Side-chain substitutions in a minibinder against a DUF4404 protein

The DUF4404 domain-containing protein from Pirellulaceae presents a long, chemically mixed site. Leucine, isoleucine, methionine and phenylalanine side chains are spread across its helices, with charged and polar groups among them and in the adjoining loops. A binder has to cover the nonpolar surface while leaving those groups either a partner or access to water.

The target sequence is: MRTELEKTLDQLHLQLQDVSELDEDEREQLRETIAKIKSSLDESEVNSHSLATGLQTATQSFSDTHPKLTENLGRVADMLSQMGI

The starting design, a 94-residue minibinder that meets the target with two helices, is: SPPAKKLKKLLKKMEETAQKYQKIKKNAEKELKKMVKRAKKKGKNLKKTKAIANKILTTLVDKFADTLNDMLLEIIAAAEAVMEERKAKAAANS

The predicted pose of the binder on its target:
Amino acid sequence: MRTELEKTLDQLHLQLQDVSELDEDEREQLRETIAKIKSSLDESEVNSHSLATGLQTATQSFSDTHPKLTENLGRVADMLSQMGI
Amino acid sequence: SPPAKKLKKLLKKMEETAQKYQKIKKNAEKELKKMVKRAKKKGKNLKKTKAIANKILTTLVDKFADTLNDMLLEIIAAAEAVMEERKAKAAANS
Repeated sequence: MRTELEKTLDQLHLQLQDVSELDEDEREQLRETIAKIKSSLDESEVNSHSLATGLQTATQSFSDTHPKLTENLGRVADMLSQMGI
Repeated sequence: SPPAKKLKKLLKKMEETAQKYQKIKKNAEKELKKMVKRAKKKGKNLKKTKAIANKILTTLVDKFADTLNDMLLEIIAAAEAVMEERKAKAAANS
């Protein structure tokens, strides 16, 4: 997971430098910003002592703009309801 | 039952992964907001800087959504296995 996100950010960094016509200061700022985002990929531990948060709540911020995710969440919710889970 | 145990494991894993992605998203938003704020302070092209920030954030969120969707497909398969197991047990008991 982290390796794919790192690779994606690196590729995006190169693409933005090629097409955005950044000055030297803007290039440095972009590099710093991406590095800080990359550093958080390792520190993303979660406190999972409570499972009271539903799957829907945990994924809501990603599903609003992604119709396939929303559709599949709905299928899972329906299946779990039929099983009494 | 093995299918029910697998389903519960996958649901827990997906919830944990989504929580991790939410934290990464919040950190990225914080850093991108700093980048835009500095651009404004220095009189840089603010529209361009906001577009760059948005592209970085949407690229991350799209990747998170793809991964979560793949996990949902695994969950759907596991849920189907539980439903088939229950159907077979119900048929055997009738």

Every structure and every change in binding described here comes from computation, not measurement. Each design is compared with its parent, the best design up to that point.

F64M changes a phenylalanine in the binder's second helix that rests against target L5 and F62. Predicted affinity rises, and this design becomes the parent. Methionine keeps both partners, while binder Y21 and L60 now reach target L5 and binder V61 meets target F62. A flexible chain in place of a rigid ring probably lets the neighbouring side chains settle more closely around this nonpolar patch.

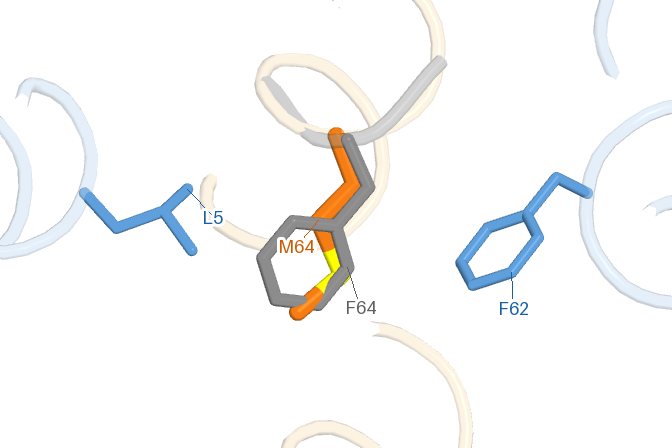
F64M beside target L5 and F62, with the old side chain in gray, the new one in orange and the target residues in blue. In every panel, a dashed line is a polar contact in that particular model; the discussion ignores those that don't recur across predictions.

K55L replaces a second-helix lysine that lies against target L12. Predicted affinity is essentially unchanged, and the parent stays. The leucine only grazes target L12 and L16, and binder I56 loses its contact with target L12. The hydrocarbon stretch of lysine seems to cover this spot about as well as a fully nonpolar residue does.

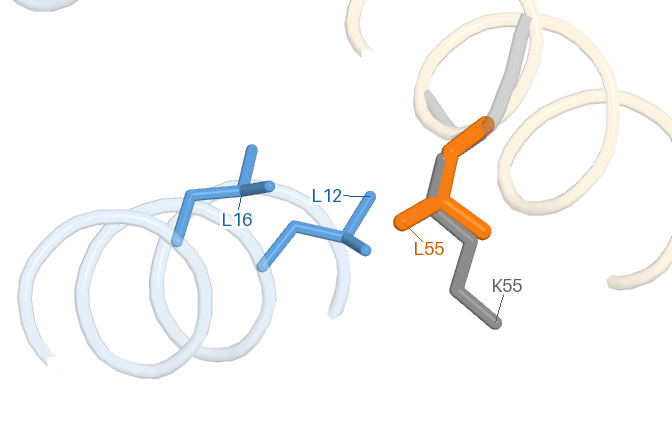
K55L with target L12 and L16.

In the first helix, I24Y puts a large aromatic residue where isoleucine contacts target L41. The substitution is expected to leave affinity about where it was, so it is not kept. Tyrosine holds on to target L41 and extends to L5, but the hydrogen bond between binder N27 and target S40 disappears. The gain and the loss may offset each other.

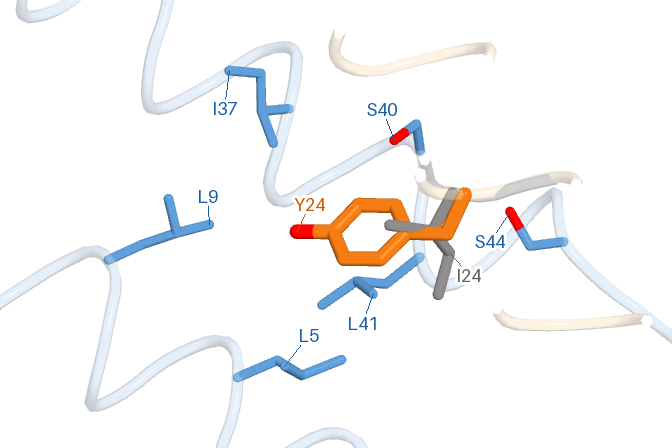
I24Y among target L5, L9, I37, S40, L41 and S44.

I24V shortens the same isoleucine, the partner of target L41, by one carbon. Predicted affinity holds steady, and isoleucine remains. Valine touches target S40 and L41, although binder E31, K42 and N69 lose their respective contacts with target I37, D25 and K68. All three residues at position 24 reach target L41, which may be why size matters little here.

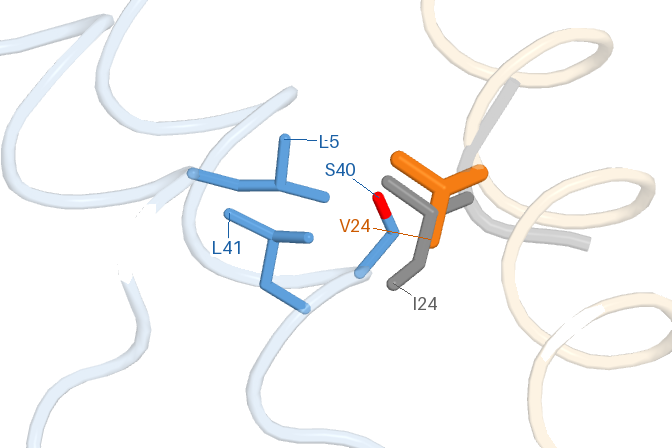
I24V with target L5, S40 and L41.

I52Y replaces a second-helix isoleucine that sits against target L16. Predicted affinity falls, and the substitution is dropped. The tyrosine cannot be placed reliably in the modelled complex, so its contacts offer no explanation. The ring may be too bulky for the space beside target L16, but that is conjecture.

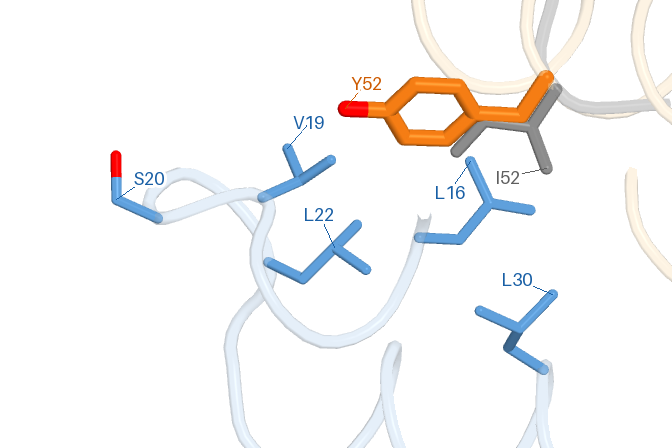
I52Y near target L16, V19, S20, L22 and L30.

M35F exchanges a first-helix methionine, which lies across target L30 and T33, for phenylalanine. There is no appreciable change in predicted affinity, and the parent keeps methionine. The ring retains both contacts and adds target Q29, against which binder R38 no longer packs. Farther away, binder Y21 and T67 pick up target M1. The position appears to have room for a ring without profiting from it.

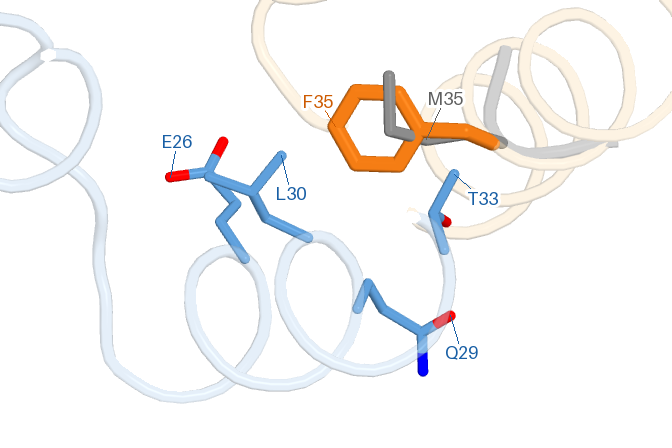
M35F with target E26, Q29, L30 and T33.

A91K adds a positive charge near the end of the second helix, where alanine makes no lasting contact with the target. Affinity is predicted to stay much the same, so alanine is retained. Lysine finds no stable partner either, as suits a position away from the interface. Binder I56 loses touch with target L12, a distant shift with no evident cause.

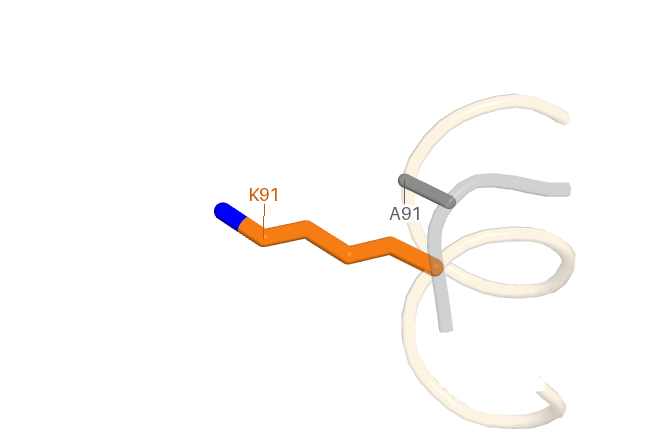
A91K, with no target residue near enough to be drawn.

M83L alters the binder's own M83, late in the second helix, which contacts the target's M79, Q82 and M83. Predicted affinity barely moves, and the parent is unchanged. Leucine stays against target Q82 and M83 but falls short of M79. Binder I76, A79 and E80 also cover target M79, which may make the lost contact dispensable.

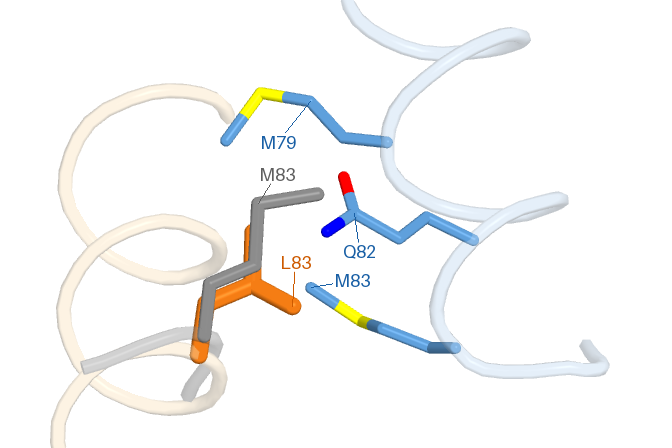
Binder M83L with the target's M79, Q82 and M83.

Y21F removes the hydroxyl from a first-helix tyrosine that touches target L5 and F62 in the parent. This is expected neither to enhance nor to reduce affinity, and it is not carried forward. Phenylalanine preserves both contacts and also reaches target M1. The shared ring presumably does the packing, with little contribution from the hydroxyl.

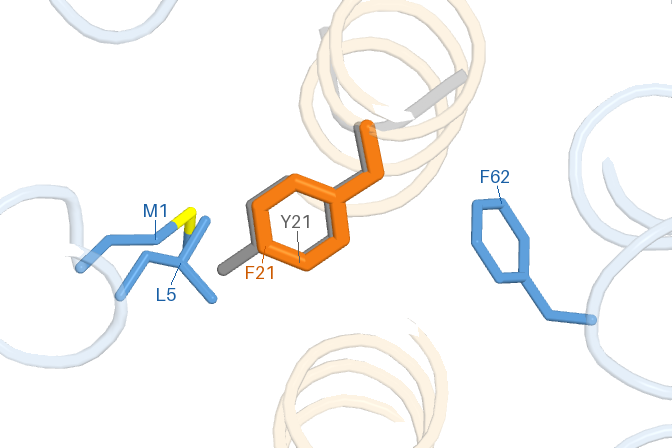
Y21F with target M1, L5 and F62.

T67I replaces a second-helix threonine that has no consistent contact with the target. The substitution is expected to enhance affinity, and it joins F64M in the parent. Isoleucine reaches target M1 and L5, while binder K42 gives up a salt bridge to target D25. Trading a hydroxyl for an ethyl group likely extends the nonpolar cover over target L5, one helical turn from binder M64.

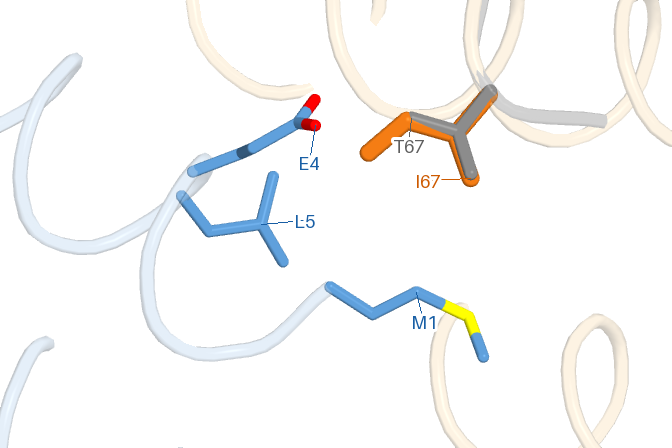
T67I with target M1, E4 and L5.

E15Y substitutes tyrosine for a first-helix glutamate lying against target G54. Here predicted affinity falls, so glutamate stays. The tyrosine touches target L55 and A58 as well as G54, and the contacts alone do not account for the decline. Glutamate may be better suited to the polar target loop nearby, or the ring may fit only with strain.

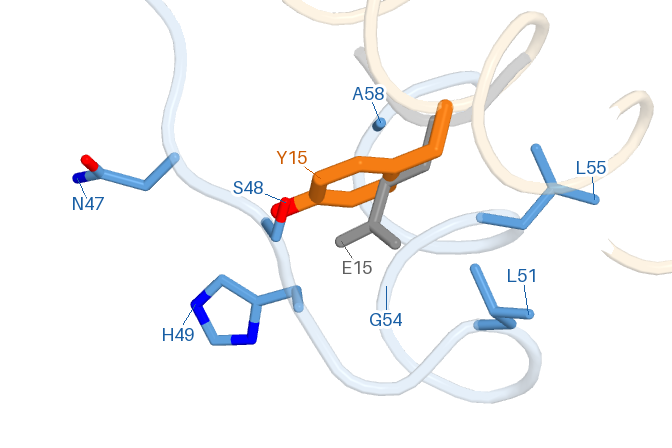
E15Y near target G54, L55 and A58 and the loop around H49.

K63D reverses the charge of a second-helix lysine that runs along target E4 and L5 and forms a salt bridge with E4. The change is expected to reduce affinity and is set aside. Aspartate makes a hydrogen bond to target T8 but keeps none of the lysine's contacts. Elsewhere, binder K42 regains its salt bridge to target D25, and binder I56 parts from target L12. The likely cost is twofold: a negative charge now sits near target E4, and the side chain is too short to cover target L5.

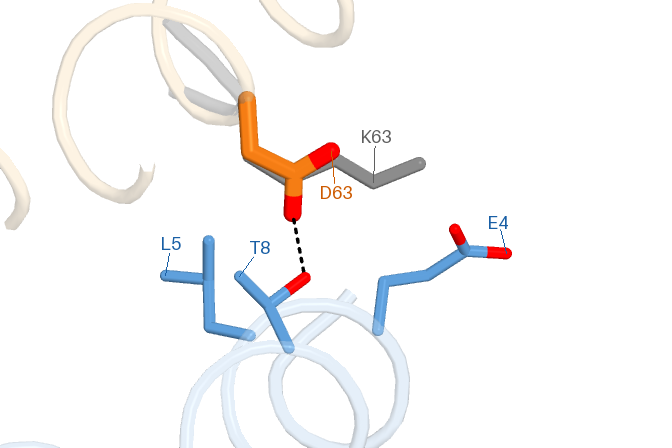
K63D with target E4, L5 and T8.

Q19K changes a first-helix glutamine that is hydrogen-bonded to target T53 in the parent. Predicted affinity stays level, and glutamine is kept. Lysine lies against target V46 and bonds to the backbone of N47, while binder E15 gains packing and a hydrogen bond with target S48. One polar arrangement seems to replace another of similar worth.

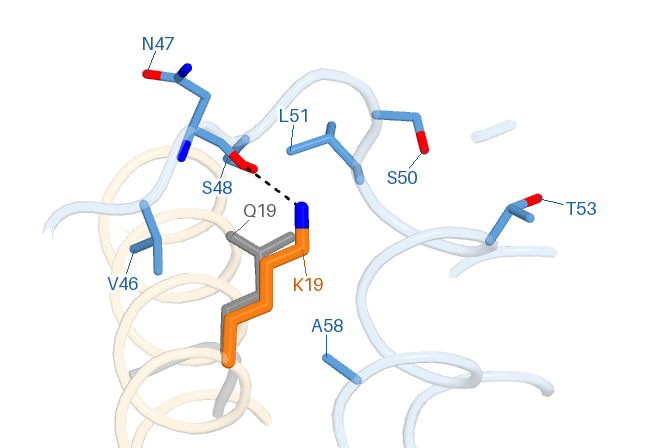
Q19K near target V46, N47, S48 and T53.

M35V puts valine in place of the first-helix methionine that spans target L30 and T33. Predicted affinity falls sharply, and the parent keeps methionine. Valine touches target Q29 and L30 but no longer reaches T33. Its neighbours shift too: binder N27 loses its hydrogen bond and packing with target S40, and binder E31 leaves target I37 and forms a salt bridge with K36. New contacts from binder L32 to target T33 and from binder N45 to target L22 evidently do not compensate. Since phenylalanine is tolerated, the position probably needs a side chain long enough to bridge target L30 and T33. Valine's weaker preference for helices may add to the penalty.

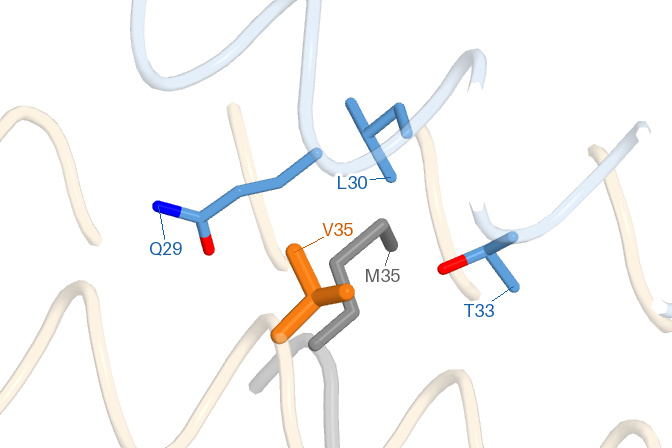
M35V with target Q29, L30 and T33.

R86G removes an arginine, late in the second helix, that leans on target M83 and donates a hydrogen bond to its backbone. Predicted affinity is about the same, and the substitution is not adopted. Glycine has no persistent target contact, and binder K25 also comes away from target F62. The arginine's interactions may be worth little because they lie at the rim, where water competes for them.

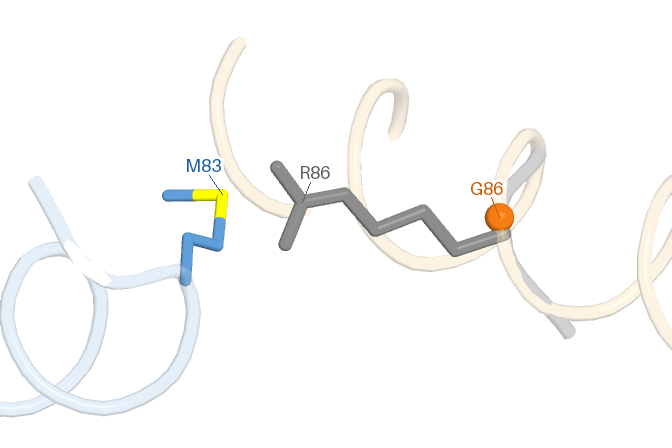
R86G with target M83.

D62K reverses the charge of a second-helix aspartate that is hydrogen-bonded to target H66. No clear shift in affinity is predicted, so aspartate remains. Lysine does not settle on the target, but binder D66 takes over the hydrogen bond, and binder N69 moves against target H66 and L69. Binder K25 and V61 lose target F62, and binder I56 loses target L12. A neighbouring aspartate able to serve target H66 may be what cushions the change.

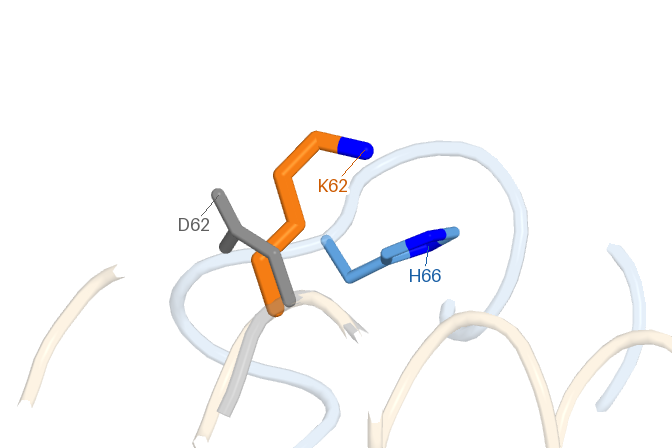
D62K with target H66.

M14F replaces a first-helix methionine that contacts target L55. Predicted affinity rises, and the substitution is carried forward. Phenylalanine keeps target L55 and also reaches A58 and L73. Binder N69 gains target L69, while binder K25 no longer packs against target F62 and binder I67 loses target M1. The broad ring probably fills a nonpolar recess between target helices that methionine only partly occupies.

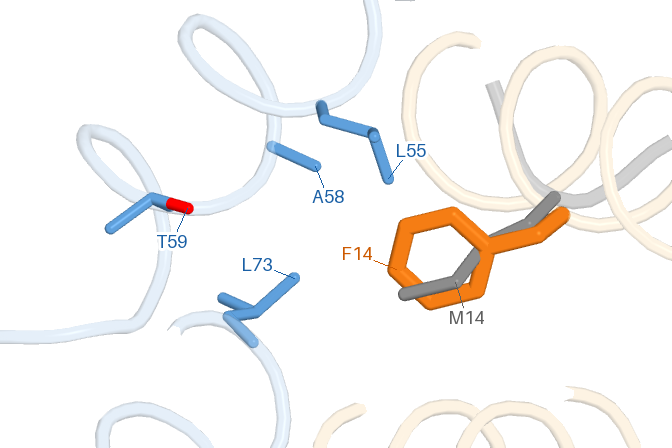
M14F with target L55, A58, T59 and L73.

The best design of the series is M14F+F64M+T67I. Its predicted affinity is far above that of the starting design, and its interface is modelled with confidence.

Its sequence is: SPPAKKLKKLLKKFEETAQKYQKIKKNAEKELKKMVKRAKKKGKNLKKTKAIANKILTTLVDKMADILNDMLLEIIAAAEAVMEERKAKAAANS

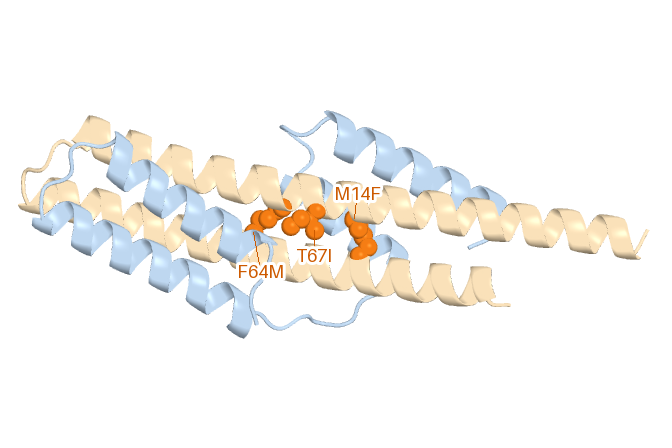
The whole M14F+F64M+T67I complex, with the target in pale blue, the binder in pale orange and the substituted side chains as orange spheres.

The predictions favor a binder whose nonpolar side chains match the shape of each patch on this target. Around target L5 and F62, that means a flexible methionine at binder position 64 and an isoleucine at 67, with either tyrosine or phenylalanine at 21. Binder position 14 does better with an aromatic ring reaching target L55, A58 and L73. Binder position 35 calls for a long nonpolar residue, methionine or phenylalanine, across target L30 and T33, and position 63 suits a lysine that pairs with target E4 while covering L5.

The substitutions to avoid, by the same predictions, are valine at binder position 35 above all, along with aspartate at 63 and tyrosine at 15 or 52. Binder positions 19, 24, 55, 62, 83, 86 and 91 tolerate the replacements tried but gain nothing from them. Extra bulk or extra contacts alone do not reliably raise predicted affinity: the gains come with nonpolar side chains that appear to fit closely around target L5 and F62 and between target L55 and L73.